Designing a nanobody against a bacterial glutaredoxin family protein

The target is a bacterial protein of the glutaredoxin family, and the binder is a nanobody, a single antibody domain. Both are numbered sequentially along the chains shown, without an antibody numbering scheme.

Target sequence: MQLQFILKLLHSGLMPDPRHVLLYTRKGCHLCEIVKESLVKLERRGLFRWQEVDVDADDQLRRQFTDEVPVVFIDGRKAFKYRMDEREFLRKLAI

Starting nanobody: EVQLVESGGGVVQPGGSLRLSCVASRILPSDHAMAWYRQTPGNQRDWLATIVSEDLTDYADSVKGRFTVSRDNAKNTVYLQMNSLRPEDTALYYCRDKDNDYWGQGTLVTVSS

Predicted complex (target, then binder):
């Protein structure tokens, strides 16, 4: 399916929006940087959008995540913790 | 079921070094995230360092540059090399398998003159 055709369907509301990925991180986290680099690389395919959430930005997030970063959610479901295999990520996006 | 047993704790002077070991009772998957924590009486455990199956490590700011986590999968062991020890490093040190949430019983480190 051509990208141009997919974009036309999205603008018309005939196709669902791309999947949404949340990456929970902390400043100075090396494991988080590696997952972020993978997401930056993979987002060029146009199959998902993503955002980074700093767990130290508020006390509730800090308590919820503690030292357990990085964490990747796909459409609200936890998909990866500590490391993310790119092939498994693409597989989870397709379902 | 896996048991984690820490060892190598003891009494050391400020500026000294210790190497802690964490031996698992069964072979752990080589890609499990293993970590070290420490605890003082009346407080929750503080995270110190994490190692994933490759040379992927992270450290708490309080120990960066002084502590090094490593693993030897053939010996089913995780290590914590602690250098330039300070009195505030005095604590009970725990090993954890973060993927399965197994904890050891701890090994005591005392840093005092």
């Amino acid at each position: 399916m051509q990208l141009q055709f997919i974009l036309k369907l999205l603008h018309s509301g005939l196709m669902p929006d791309p999947r949404h990925v949340l990456l929970y991180t902390r400043k100075g986290c090396h494991l988080c940087e590696i997952v972020k680099e993978s997401l930056v690389k993979l987002e060029r395919r146009g199959l998902f959008r993503w955002q980074e959430v700093d767990v130290d930005a508020d006390d509730q997030l800090r308590r919820q995540f503690t030292d357990e970063v990085p964490v990747v959610f796909i459409d609200g479901r936890k998909a990866f913790k500590y490391r993310m295999d790119e092939r498994e990520f693409l597989r989870k996006l397709a379902i | 079921e896996v048991q984690l047993v820490e060892s190598g704790g003891g009494v050391v002077q400020p500026g000294g070094s210790l190497r802690l070991s964490c031996v698992a009772s069964r072979i752990l998957p080589s890609d499990h995230a293993m970590a070290w924590y420490r605890q003082t009486p009346g407080n929750q455990r503080d995270w110190l360092a994490t190692i994933v199956s490759e040379d992927l490590t992270d450290y708490a700011d309080s120990v960066k540059g002084r502590f090094t986590v490593s693993r030897d999968n053939a010996k089913n062991t995780v290590y914590l090399q602690m250098n330039s020890l300070r009195p505030e490093d005095t604590a009970l040190y725990y090993c954890r398998d973060k993927d399965n949430d197994y904890w050891g019983q701890g090994t005591l480190v005392t840093v005092s003159s």

The site includes the target's Cys29, the helix residue Leu31, and loops carrying acidic Asp67 and Glu68, aromatic Tyr82 and basic Arg83. Initially the nanobody's CDR2 lies by Cys29 and Leu31, its framework meets Asp67, its CDR1 touches Tyr82, and its CDR3 pairs with the charged residues.

Nothing here comes from the lab: every structure and outcome is computed. Each step makes replacements in the nanobody and is compared with the parent, the best design up to that point.

1. Q: Is Asp31Ile with Thr57Pro and Asp99Glu an upgrade over the parent? A: No, it is a predicted downgrade. In the parent, Asp31 in CDR1 grazes the target's Arg83, Thr57 in CDR2 grazes its His30 and Leu31, and Asp99 in CDR3 forms a salt bridge with Arg83. The variant has no reliable pose. Proline may strain CDR2, or the longer glutamate may misplace the charge, but the effects cannot be separated.

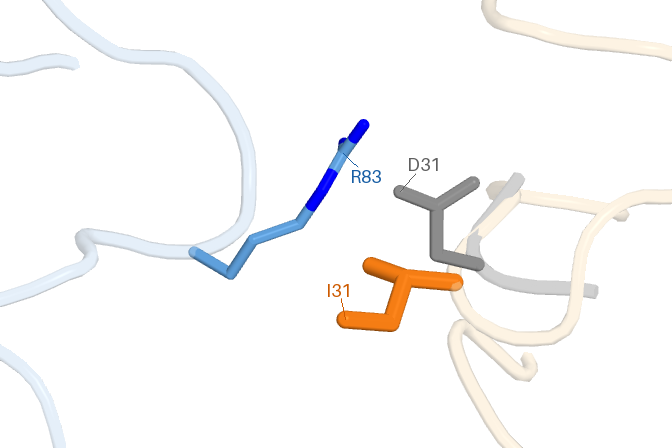
Asp31Ile is overlaid on the parent's pose near target Arg83, with the old side chain gray, the new one orange and the target blue. Each close-up shows one of several predicted models, with close polar atoms joined by dashes; some don't hold up in repeat predictions, and the text doesn't count them.

2. Q: What's the likely effect of Leu56Asn, Thr57Tyr and Asp58Leu, all in CDR2? A: Likely a large loss in binding. The parent's Leu56 rests against the target's Leu31 and Ile34, while Asp58 lies against Cys29 and His30 and hydrogen-bonds to the His30 backbone. Thr57 makes only glancing contact. No dependable pose emerges, perhaps because a hydrophobic contact and a hydrogen bond are given up together.

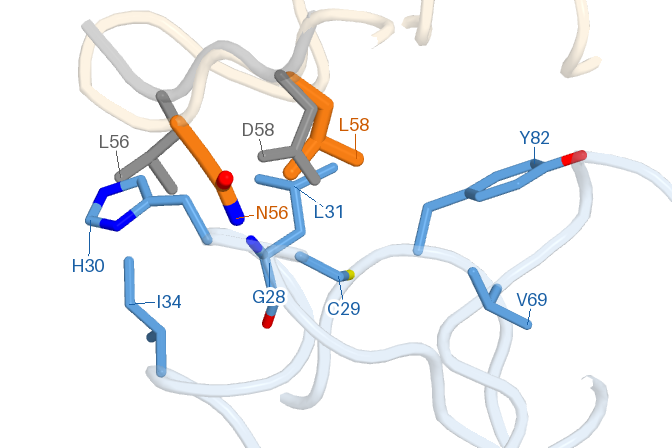
Asp58Leu and Leu56Asn are overlaid on the parent's pose near target Cys29, His30, Leu31 and Ile34.

3. Q: Should I prioritize Ala33Pro with Leu56Asp and Asp58Arg? A: Yes, predicted binding rises sharply, and this becomes the parent. The pose shifts. Pro33 in CDR1 sits against the target's Tyr82, as alanine did, while Asp56 only brushes the target's Leu31. Position 58 leaves Cys29 and His30: arginine lies against Asp67 and Tyr82 and hydrogen-bonds to the backbone of Asp67 and Val69. Its long, positive side chain plausibly suits this acidic loop and its backbone oxygens, though no replacement is tested alone.

Elsewhere, the nanobody's Trp47 takes over from Tyr37 in hydrogen-bonding to Asp67, its Asp31 gains a salt bridge with Arg83, and its Val52 leaves the target's Leu31.

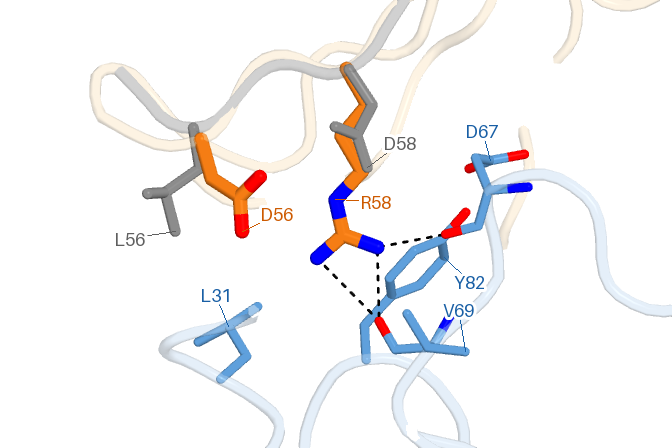
Asp58Arg and Leu56Asp appear near target Leu31, Asp67, Val69 and Tyr82, with the old binder overlaid on the new pose.

4. Q: Does His32Asn with Thr57Tyr improve on the parent? A: Yes, it is a predicted upgrade, and both replacements carry forward into the new parent. Neither position 32 in CDR1 nor 57 in CDR2 touches the target consistently, before or after, so contacts do not explain the gain. An effect on loop shape is possible.

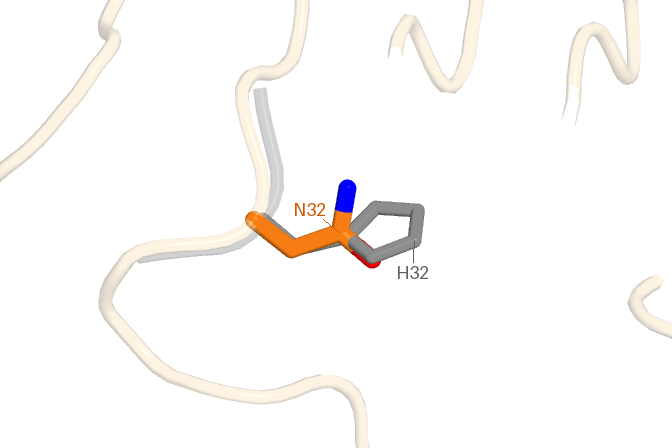
His32Asn is shown with no target residue close enough to be drawn.

5. Q: What should I expect from Val52Lys with Lys98Ala? A: Likely a large drop in binding. The parent's Val52 now rests on the target's Tyr82. Its Lys98, in CDR3, forms salt bridges with Asp67 and Glu68, lies against Glu68 and Tyr82, and hydrogen-bonds through its backbone to Lys81. The variant cannot be placed reliably. Alanine removes a well-paired charge while lysine puts one at a hydrophobic contact, and either could be costly.

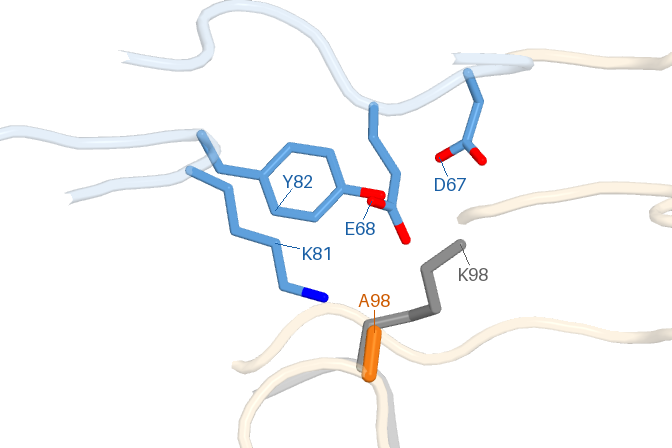
Lys98Ala is overlaid on the parent's pose near target Asp67, Glu68, Lys81 and Tyr82.

6. Q: Is Val52Thr with Ser53Arg worth prioritizing? A: No, predicted binding falls steeply. In the parent's CDR2, Val52 meets the target's Tyr82 and Ser53 just reaches Arg83. The new pose is uncertain. Threonine keeps valine's shape but adds polarity beside the aromatic ring, and an arginine at 53 may be repelled by Arg83.

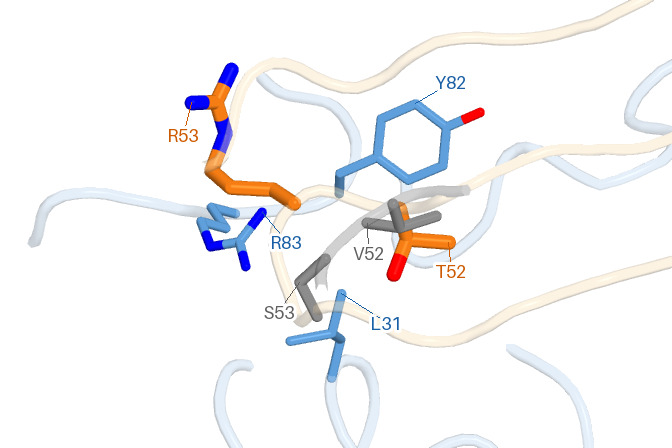
Val52Thr and Ser53Arg are overlaid on the parent's pose near target Leu31, Tyr82 and Arg83.

7. Q: Is Ser53Lys with Arg96Tyr an upgrade? A: No, it is a large predicted downgrade. The parent's Ser53 skims the target's Arg83, and its Arg96 in CDR3 skims Glu68. The variant settles into no trustworthy pose. Such light contacts explain little, although adding positive charge near Arg83 and removing it near Glu68 could both be unfavorable.

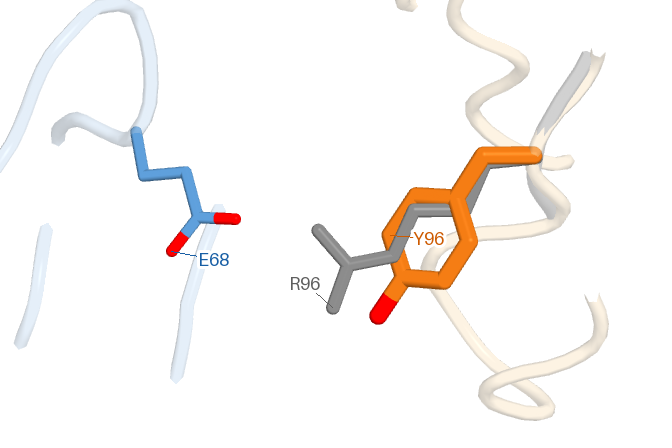
Arg96Tyr is overlaid on the parent's pose near target Glu68.

8. Q: What's the likely effect of Asp31Ser, Ser53Trp and Arg58Phe? A: Likely a major loss in binding. In this parent, Asp31 and Ser53 both only graze the target's Arg83, whereas Arg58 hydrogen-bonds to the backbone of Asp67 and Val69. No reliable arrangement is found. A phenylalanine side chain cannot donate those bonds, which may matter, as may tryptophan's bulk.

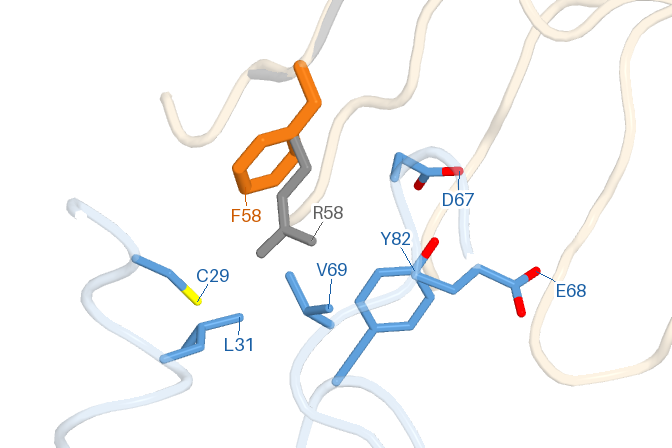
Arg58Phe is overlaid on the parent's pose near target Asp67, Glu68, Val69 and Tyr82.

9. Q: Should Asp31Ser with Val52Leu and Arg96Lys be a priority? A: No, binding is predicted to fall a long way. The parent's Val52 fits against the target's Tyr82, with Asp31 and Arg96 at the fringes of Arg83 and Glu68 respectively. The variant's placement is unresolved. Leucine stays hydrophobic and lysine stays positive, so shape may count here, or the lost charge at 31 may contribute.

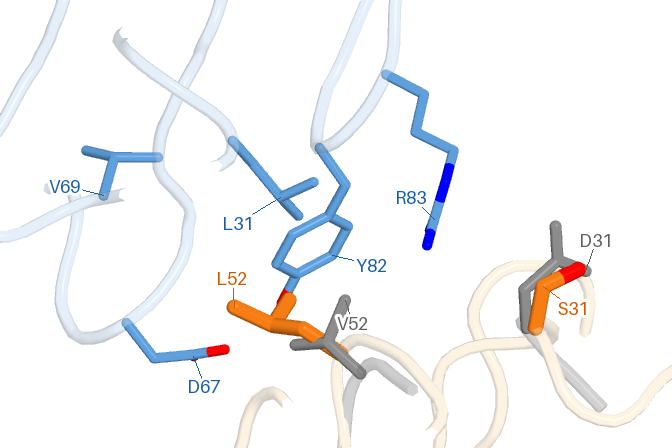
Val52Leu and Asp31Ser are overlaid on the parent's pose near target Leu31, Tyr82 and Arg83.

10. Q: Does Thr50Tyr with Arg96His beat the parent? A: No, it is a severe predicted downgrade. The parent's Thr50 in CDR2 hydrogen-bonds to the target's Asp67, and Arg96 lightly touches Glu68. The variant's contacts cannot be read with confidence. Tyrosine holds its hydroxyl much farther out and may crowd the site, while histidine is mostly uncharged.

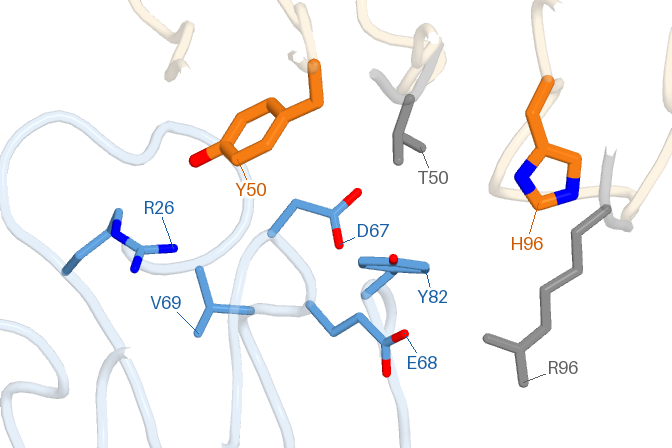
Thr50Tyr and Arg96His appear near target Asp67, Glu68, Val69 and Tyr82.

11. Q: What are Asp31Glu and Pro33Leu, both in CDR1, likely to do? A: They likely weaken binding greatly. The parent's Asp31 brushes the target's Arg83, and Pro33 sits against Tyr82. No convincing pose results. Glutamate preserves the charge but reaches farther, and leucine swaps a compact, rigid ring for a larger, flexible side chain that may fit Tyr82 poorly.

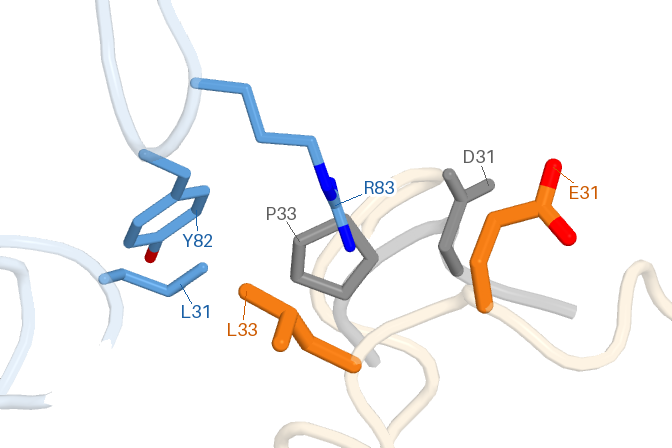
Pro33Leu and Asp31Glu appear near target Leu31, Tyr82 and Arg83.

12. Q: Should I prioritize Pro33Ile with Asp56Leu? A: No, predicted binding drops sharply. The parent's Pro33 contacts the target's Tyr82, and Asp56 hardly reaches the target's Leu31. The variant lacks a dependable pose. Branched isoleucine may be too bulky at 33, and restoring the original leucine at 56 may not suit the shifted interface.

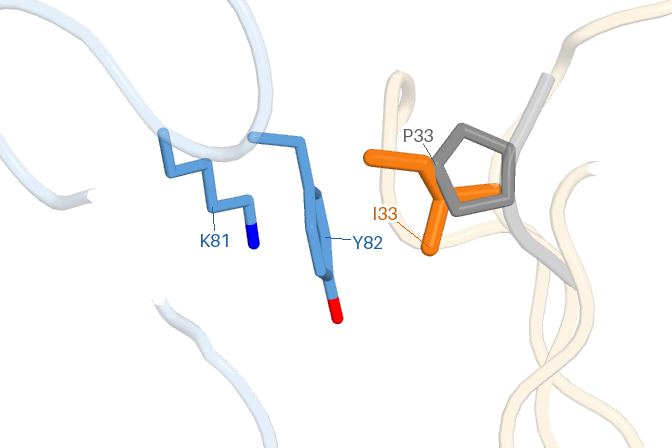
Pro33Ile is overlaid on the parent's pose near target Lys81 and Tyr82.

13. Q: Is Arg58Lys with Lys98His an upgrade for binding? A: No, it is a large predicted downgrade. The parent holds the target's acidic loop through Arg58's hydrogen bonds to the backbone and Lys98's salt bridges with Asp67 and Glu68. The variant has no clear position. Lysine lacks arginine's broad, flat hydrogen-bonding group, and histidine is shorter than lysine and usually neutral, so both holds could loosen.

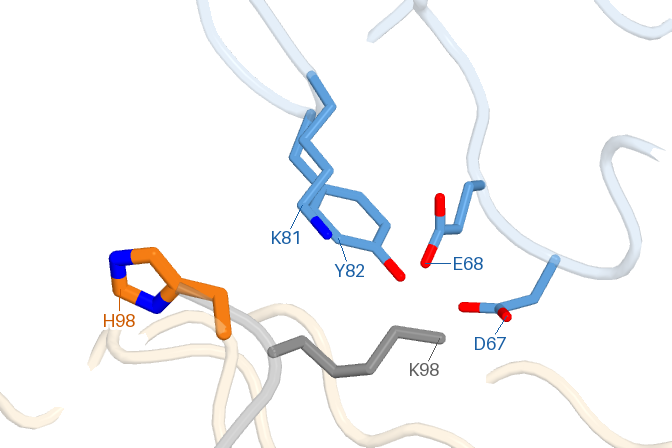
Lys98His is overlaid on the parent's pose near target Asp67, Glu68, Lys81 and Tyr82.

14. Q: What's the likely effect of Asp31Leu with Pro33Ala? A: Likely a large loss in binding. The parent's CDR1 places Asp31 at the edge of the target's Arg83 and Pro33 against Tyr82. The new pose is unreliable. Leucine offers Arg83 no opposite charge, and alanine may leave the loop less rigid.

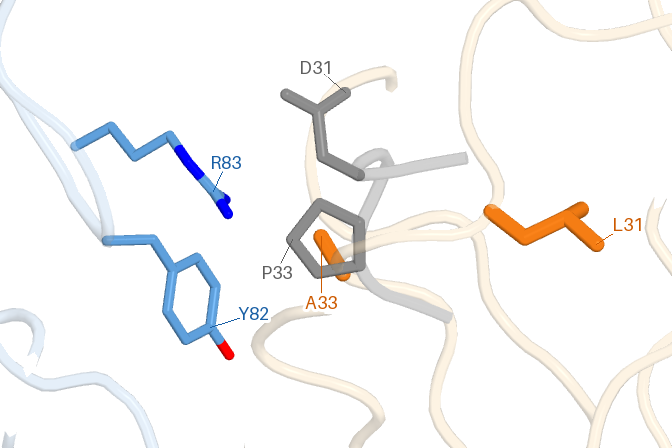
Pro33Ala and Asp31Leu are overlaid on the parent's pose near target Tyr82 and Arg83.

15. Q: Does Asp31Gly with Ser53Gly deserve priority? A: No, predicted binding falls. Both positions graze the target's Arg83 before and after, but the nanobody's framework Trp47 loses its contact with Thr66. Glycines may loosen the loops, and the negative charge near Arg83 is gone, though the contacts single out no cause.

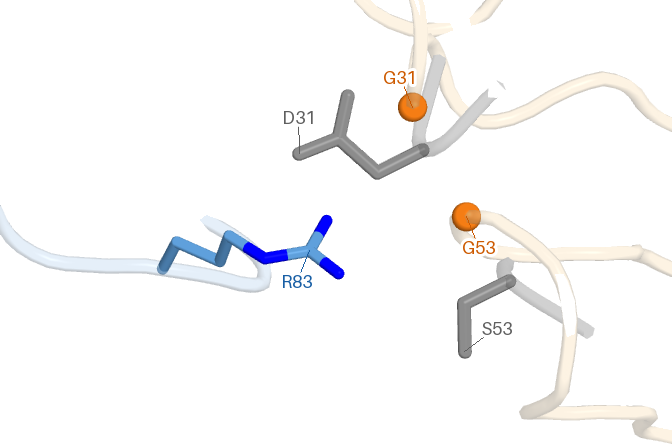
Asp31Gly and Ser53Gly appear near target Arg83.

16. Q: Is Pro33Ala with Arg58Asp an upgrade over the parent? A: No, it is a predicted downgrade. Both restore starting residues, and the pose shifts. Ala33 still touches the target's Tyr82, but position 58 leaves Asp67, Val69 and Tyr82 for Cys29, His30 and Leu31, hydrogen-bonding to the His30 backbone. The nanobody's Tyr37 regains Asp67, Trp47 and Thr50 lose their hydrogen bonds to it, Trp47 leaves Thr66, and Thr50 meets the target's Leu31. This resembles the starting interface, suggesting that positions 33 and 58, singly or together, steer the pose.

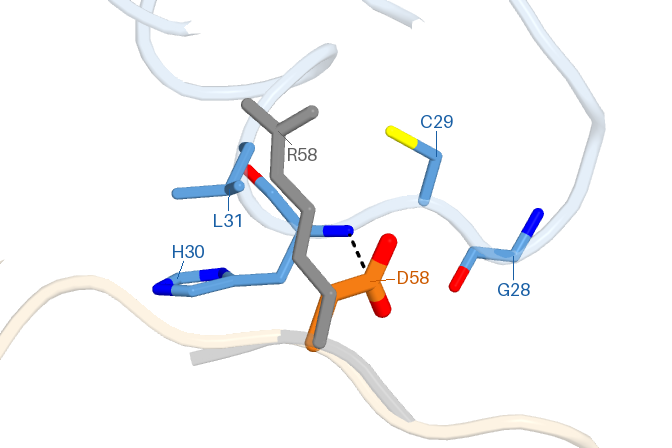
Arg58Asp appears near target Cys29, His30 and Leu31, with the old binder overlaid on the new pose.

The best design overall comes from step 4 and carries His32Asn, Ala33Pro, Leu56Asp, Thr57Tyr and Asp58Arg. Its predicted binding is far better than the start's, although the modelled interface is only moderately confident.

Final nanobody: EVQLVESGGGVVQPGGSLRLSCVASRILPSDNPMAWYRQTPGNQRDWLATIVSEDDYRYADSVKGRFTVSRDNAKNTVYLQMNSLRPEDTALYYCRDKDNDYWGQGTLVTVSS

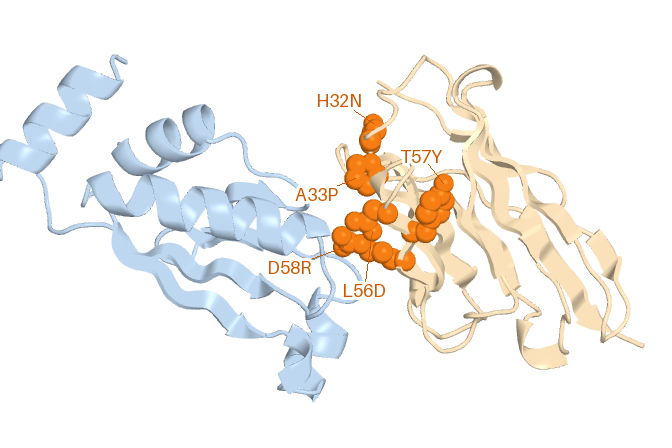
The final complex shows the target in pale blue, the binder in pale orange and side chains that differ from the start as orange spheres.

So what does this target want? The predictions favor a binder centered on the target's loop from Thr66 to Val69 and on Tyr82. For that loop, they favor the nanobody's Arg58 bonding to the backbone, Lys98 pairing with Asp67 and Glu68, and Trp47 and Thr50 hydrogen-bonding to Asp67. Against Tyr82, they favor compact nonpolar side chains, Pro33 and Val52.

They disfavor designs that add bulk at nanobody positions 33, 50 or 52, put positive charge at 53 near the target's Arg83, or replace Arg58 or Lys98. Asp31 and Arg96 also look worth keeping despite their light contacts. Because every step combines replacements, these preferences for individual positions remain inferences.